Designing a minibinder against a bacterial thioesterase domain-containing protein

Target sequence: MTSYRYGVASLAETAEMSGKAVLEAIIDGRLPQPPISQVLGFWLTEVGDGFAVFEGDPGAHLFNPMGTVHGGWALTLIDSATGCAANSVLPAGTAYTTVETKGNFSRPIKADTGRVRAEGRVISQGRQIITTEARVLAADGRVLAHGTSTLLVLGPAKPVQGK

Starting binder sequence: GLAEVLRIAFRLSDAMEAGDPEEARRLARELREEGERSRGEPNAGQIEYVVENVLFIVEAWLELQRRAQ

Backbone model:
Amino acid sequence: MTSYRYGVASLAETAEMSGKAVLEAIIDGRLPQPPISQVLGFWLTEVGDGFAVFEGDPGAHLFNPMGTVHGGWALTLIDSATGCAANSVLPAGTAYTTVETKGNFSRPIKADTGRVRAEGRVISQGRQIITTEARVLAADGRVLAHGTSTLLVLGPAKPVQGK
Amino acid sequence: GLAEVLRIAFRLSDAMEAGDPEEARRLARELREEGERSRGEPNAGQIEYVVENVLFIVEAWLELQRRAQ
Repeated sequence: MTSYRYGVASLAETAEMSGKAVLEAIIDGRLPQPPISQVLGFWLTEVGDGFAVFEGDPGAHLFNPMGTVHGGWALTLIDSATGCAANSVLPAGTAYTTVETKGNFSRPIKADTGRVRAEGRVISQGRQIITTEARVLAADGRVLAHGTSTLLVLGPAKPVQGK
Repeated sequence: GLAEVLRIAFRLSDAMEAGDPEEARRLARELREEGERSRGEPNAGQIEYVVENVLFIVEAWLELQRRAQ
């Protein structure tokens, strides 16, 4: 059983790490999972080159009054998976910010849905703009939601060397 | 508008790559001014969001440059 710790890594901890290395460190527990993961119950579990996976457990605390998971939970998974997929191709000293995230909700997420998997993937990488997509999947492979995101890249910044 | 904001952000990215904090400060002021000029745009909220996130990133980098003197 994996026990996660939560926090925001300092700039000093990550300044010389590639985006993929940071994500690997989060998965391996060398860096904390982001605090939103504790609140919403989803976690970064896989990273590759232009690829990232979050897994999450829908719970009653996410339900609307009708007992289905709020669409915002799925949208946050899309945003997280696409952002990390983009980050996985960025060299050290490179930051990014989301310009737009869009989602389509294909099926409700319910008490019996079980663990979901959000798979994010880079569609196109330019020097300063990365486009991405994600799918949110049930364990049996049904698509629960899908979407896209556009990310602005800044850097890589010149390394800090004590000038 | 958003197109001009992105063009300024591209130049900010170039200034960060070059290690040129004076140019980055100049461009940060230009970016803020473009955000203000864009308040009448249909997507002014999106523009403001992008401007503030870019400025946050640039200011964090500028602080690292100051400490490294």

All structures and outcomes here are computed predictions, and none has been tested in the laboratory.

1. Problem: What happens when the binder takes Ala28 to Met and Pro42 to Ser? Solution: The modelled interaction gets stronger, and this design becomes the baseline. Neither position 28 in helix 2 nor position 42 in a loop holds a target contact, before or after. Binder Met16 now packs against target Leu154, and binder Ile57 against target Thr97, so the benefit may be indirect.

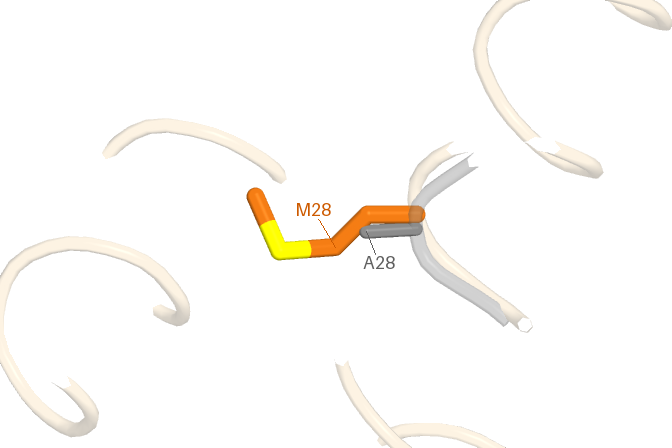
Ala28 to Met is shown with no target residue nearby; close-ups colour old side chains gray, new ones orange and target residues blue. Dashes in these pictures mark polar contacts in a single prediction; the text goes by what most predictions agree on, which may be fewer bonds.

2. Problem: How does the binder fare with Phe10 to Ile, Glu52 to Asp, Ala60 to Arg and Gln65 to Val? Solution: The modelled interaction weakens, so the baseline stays. In helix 1, Phe10 lies against target Gln128, Ile129 and Leu152, with a backbone hydrogen bond to Gln128. Isoleucine keeps only the Gln128 packing, a loss that may outweigh Arg60's new packing against target Leu11.

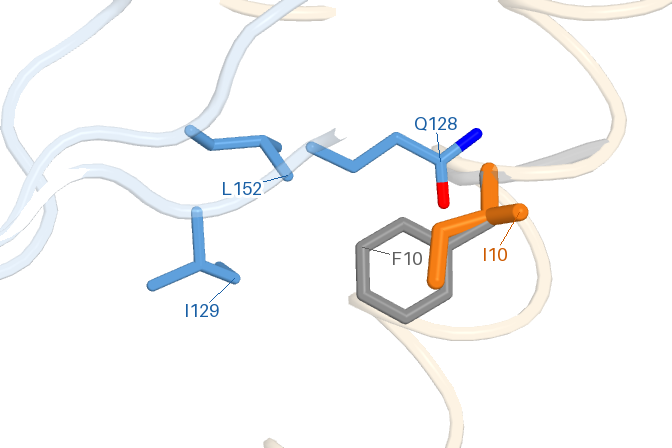
Phe10 to Ile is shown with target Gln128, Ile129 and Leu152.

3. Problem: What if the binder takes only Phe10 to Ile and Glu52 to Asp? Solution: The modelled interaction is much weaker, and the binder cannot be placed reliably. Glu52 has no lasting target contact, making the lost Phe10 ring the likelier cause. The other two mutations in step 2 apparently cushion the damage.

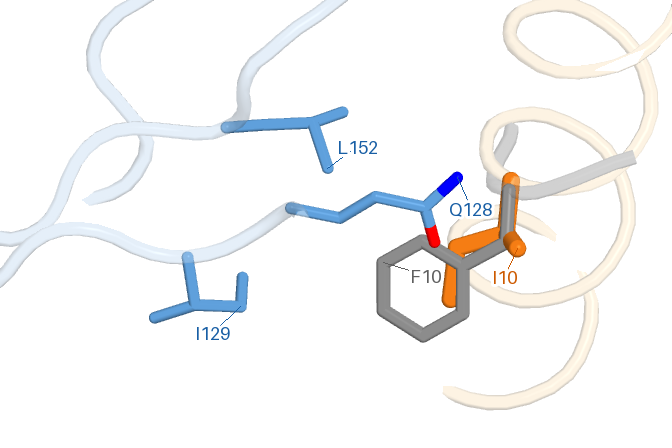
Phe10 to Ile appears beside target Gln128, Ile129 and Leu152.

4. Problem: What follows from Gln46 to Gly and Ile57 to Tyr in binder helix 3? Solution: Predicted binding weakens sharply, leaving no dependable pose. Glycine lacks the side chain that hydrogen bonds to the backbone of target Val99. Tyrosine may also fit poorly where Ile57 sits against target Ala95, Thr97 and Leu154.

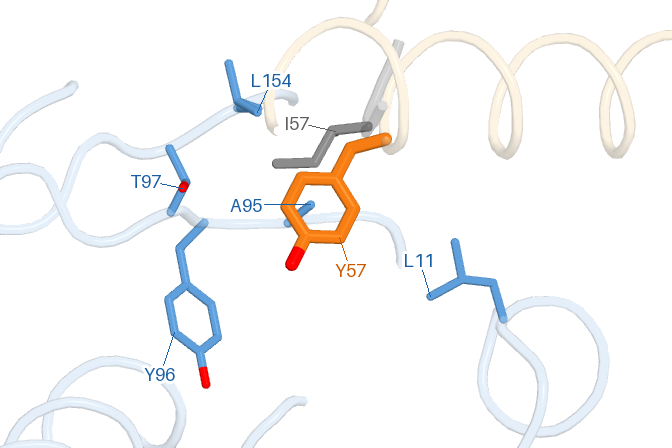
Ile57 to Tyr is shown with target Leu11, Ala95, Tyr96, Thr97 and Leu154.

5. Problem: What do binder mutations Phe10 to Tyr, Glu17 to Lys, Ala18 to Leu and Ala68 to Gly do? Solution: They weaken the modelled interaction. Tyr10 hydrogen bonds to target Arg127 but gives up target Ile129 and Leu152, perhaps because its hydroxyl prefers polar surroundings. Lys17 rests against target Gly155 and Pro156, while Leu18 and Gly68 only graze the target.

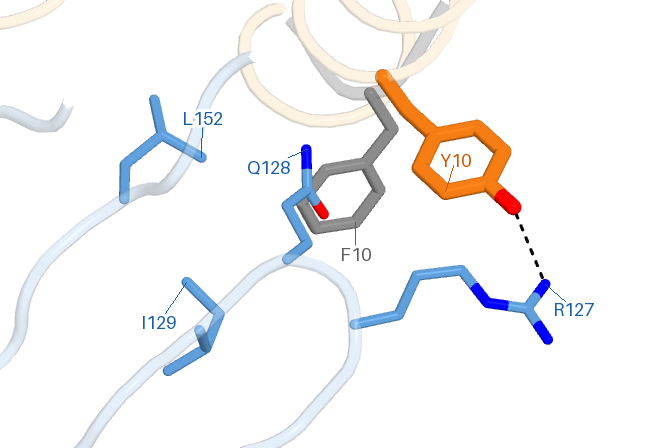
Phe10 to Tyr is shown with target Arg127, Gln128, Ile129 and Leu152.

6. Problem: How does the binder respond to Met16 to Trp, Gly19 to Ser, Asn53 to His and Leu64 to Ser? Solution: The modelled interaction becomes far weaker, and the placement uncertain. In the baseline, Met16 touches target Leu154 and Ala157 and pairs backbones with target Lys158, while Asn53 hydrogen bonds to target Thr97. Bulkier rings could disturb either site.

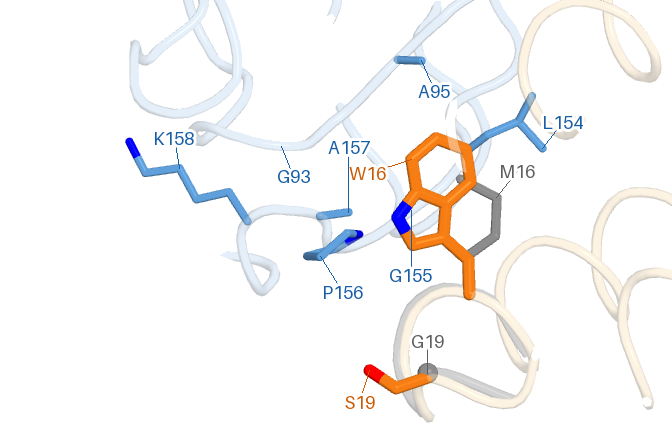
Met16 to Trp and Gly19 to Ser appear with target residues including Leu154 through Lys158.

7. Problem: What comes of Ala9 to Gly and Leu64 to Arg in the binder? Solution: A weaker modelled interaction results. Arg64 reaches target Leu11, but position 9 loses the methyl group that meets target Leu152, and binder Ile57 leaves target Thr97. Glycine may also loosen helix 1.

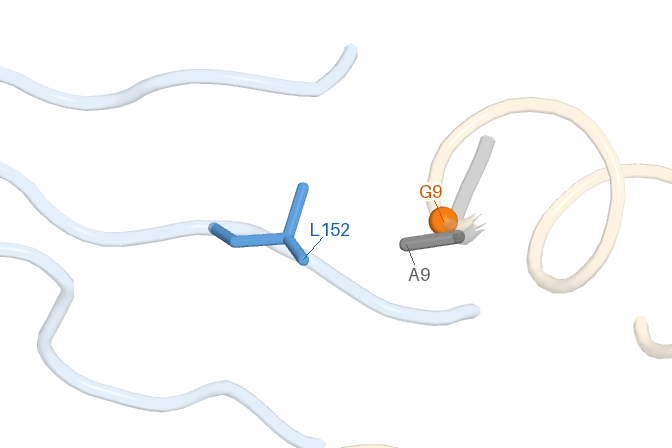
Ala9 to Gly is shown with target Leu152.

8. Problem: What if the binder carries Phe10 to Ser and Val50 to Asp? Solution: Predicted binding is much weaker, with no trustworthy pose. Serine is probably too small to cover target Ile129 and Leu152, and aspartate puts a charge where Val50 meets the nonpolar target Val99. Either could be responsible.

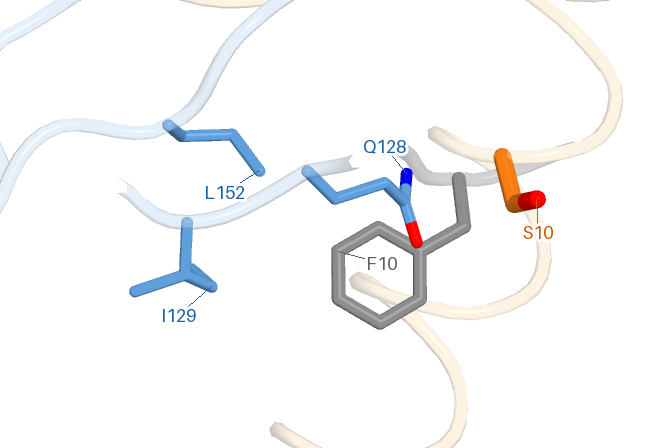
Phe10 to Ser is shown with target Gln128, Ile129 and Leu152.

9. Problem: What is the effect of Glu48 to Gln and Arg67 to Ala in binder helix 3? Solution: The modelled interaction strengthens, and both mutations join the baseline. Each removes a charge, but neither position engages the target before or after, so contacts do not explain the gain.

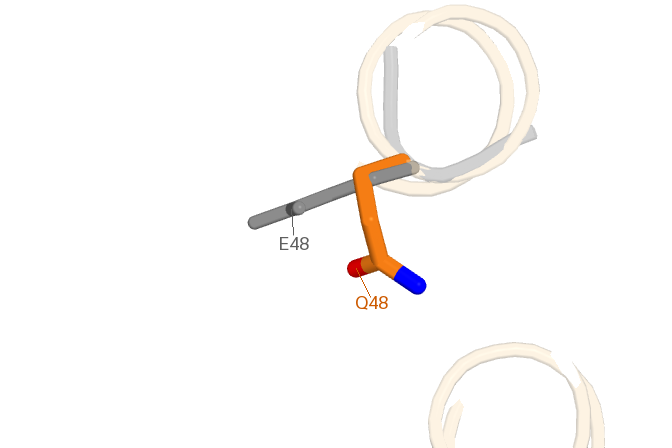
Glu48 to Gln is shown with no target residue close enough to draw.

10. Problem: How do Tyr49 to Gln and Leu64 to Arg in binder helix 3 fare? Solution: Together they strengthen the modelled interaction and are kept. Position 49 loses a faint touch on target Thr98, and position 64 goes from packing against target Leu11 to brushing it and target Ala15. These contacts leave the gain unexplained, but Arg64's presence here points to Gly9 as the liability in step 7.

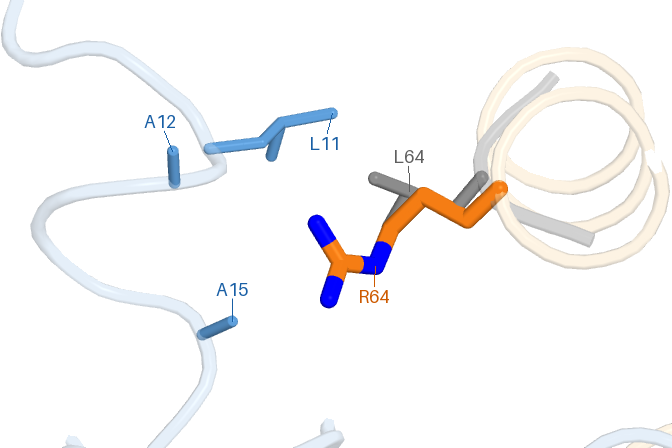
Leu64 to Arg is shown with target Leu11, Ala12 and Ala15.

11. Problem: What happens with Asn53 to Asp, Ile57 to Leu, Ala60 to Gly and Gln65 to Tyr in binder helix 3? Solution: The modelled interaction gets much weaker. Asp53 still hydrogen bonds to target Thr97, and Leu57 still meets target Ala95 and Leu154. However, binder Met16 loses target Ala157 and its backbone bond to target Lys158, suggesting a disturbance that spreads to helix 1.

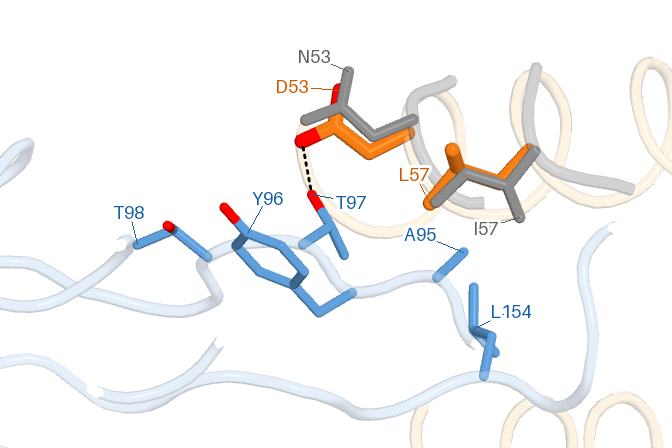
Ile57 to Leu and Asn53 to Asp appear with target Ala95 through Thr98 and Leu154.

12. Problem: What do Glu17 to Phe and Trp61 to Asp do to the binder? Solution: They greatly weaken the modelled interaction, and no reliable pose emerges. Phenylalanine cannot reproduce Glu17's salt bridge to target Arg127, and aspartate lacks the broad ring that Trp61 lays against target Ala157. Both losses may matter.

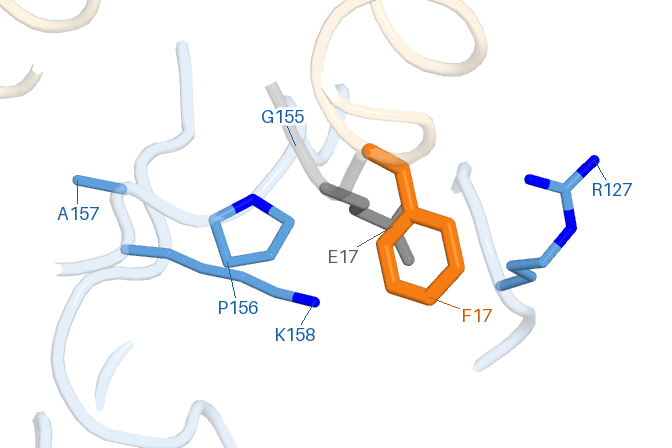
Glu17 to Phe is shown with target Arg127 and Gly155 through Lys158.

13. Problem: What follows from binder mutations Phe10 to Glu, Gly19 to Trp, Ile57 to Leu and Ala68 to Arg? Solution: Predicted binding is far weaker, and the binder shifts. Glu10 only skims target Arg127 and Gln128, its charge probably ill suited to the nonpolar patch Phe10 covers. Leu57 keeps its partners, but binder Ser13 loses target Leu154, and binder Met16 loses target Ala157 and Lys158.

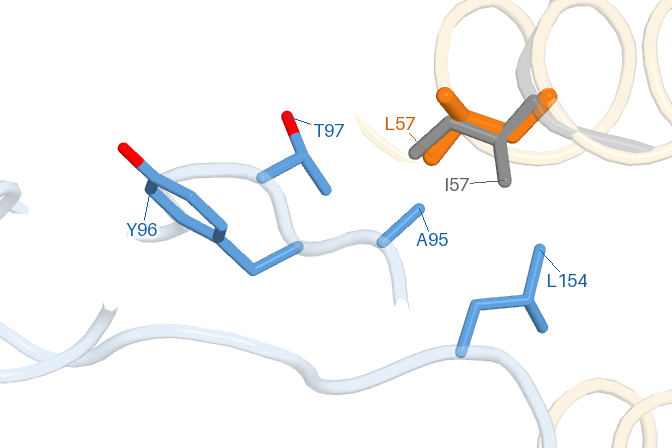
Ile57 to Leu is shown with target Ala95, Tyr96, Thr97 and Leu154.

14. Problem: How does the binder do with Phe10 to His and Ile57 to Lys? Solution: Its modelled interaction weakens greatly. His10 adds a hydrogen bond to target Gln128 but loses target Leu152. Lys57 still lies against target Ala95 and Leu154, where a charge is probably costly.

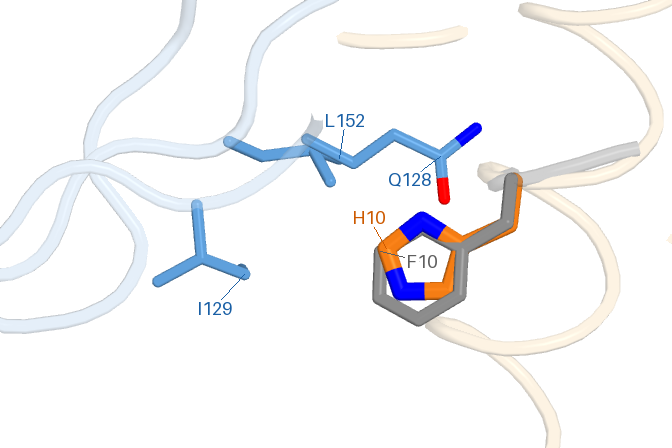
Phe10 to His is shown with target Gln128, Ile129 and Leu152.

15. Problem: What if the binder takes Pro21 to Thr, Glu23 to Arg, Arg29 to Glu and Gln65 to Val? Solution: The modelled interaction grows stronger, and all four enter the baseline. The first three, in helix 2, hold no target contact, and Val65 only brushes target Val160. Binder Leu2 and Met16 gain packing against target Val99 and Leu154 respectively, suggesting an indirect effect.

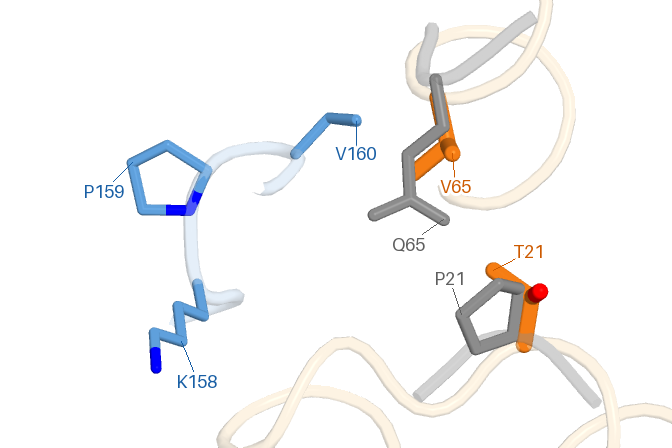
Gln65 to Val and Pro21 to Thr appear with target Lys158, Pro159 and Val160.

16. Problem: What comes of Met28 to Ala and Ile57 to Val in the binder? Solution: The result is a much weaker modelled interaction. The shorter Val57 loses target Thr97, and binder Met16 loses target Leu154. Both contacts first appear in step 1 alongside Met28, so its reversal may share the blame.

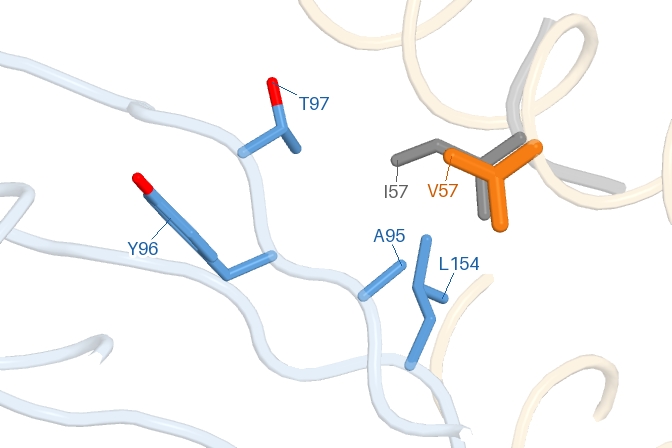
Ile57 to Val is shown with target Ala95, Tyr96, Thr97 and Leu154.

17. Problem: What is the effect of binder mutations Asp14 to Trp and Gln46 to Met? Solution: The modelled interaction weakens sharply. Trp14 lies against target Arg127 and Gln128 but forfeits the Arg127 salt bridge, while Met46 loses the hydrogen bond to target Val99's backbone. The new packing apparently cannot replace these polar links.

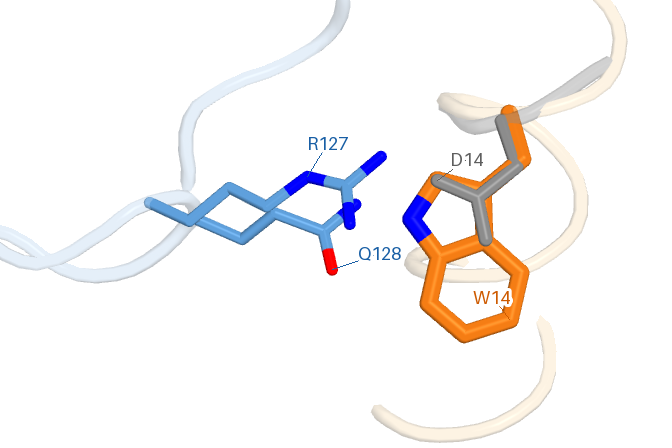
Asp14 to Trp is shown with target Arg127 and Gln128.

The best design is the baseline from step 15, which also carries the mutations of steps 1, 9 and 10. Its modelled interaction is much stronger than the starting binder's, and its interface is predicted with confidence.

Final binder sequence: GLAEVLRIAFRLSDAMEAGDTERARRLMEELREEGERSRGESNAGQIQQVVENVLFIVEAWLERVRAAQ

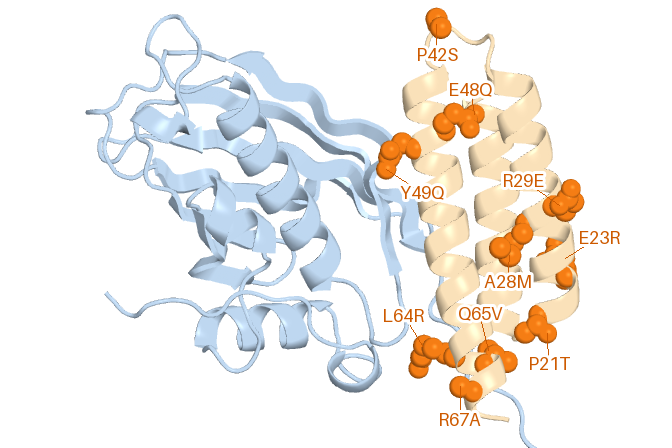
The final complex shows the target in pale blue, the binder in pale orange and side chains that differ from the start as orange spheres.

The predictions favor a binder that grips this target through helices 1 and 3. In helix 1, they favor nonpolar Leu6, Ala9 and Phe10 against target Leu152, acidic Asp14 and Glu17 beside target Arg127, and small Ser13 and flexible Met16 along target Leu154 through Lys158. In helix 3, they favor the amides Gln46 and Asn53 for hydrogen bonds to target Val99 and Thr97. Nonpolar binder residues complete that face: Val50 on target Val99, Val54 and Ile57 on target Leu154, and Trp61 on target Ala157.

The predictions disfavor every tested design that replaces binder Phe10 or Ile57, as well as those that put charge on these nonpolar patches or remove a salt bridge to target Arg127. Gains come from mutations at the edge of the interface or away from it. Because every step combines mutations, each single-residue preference remains an inference.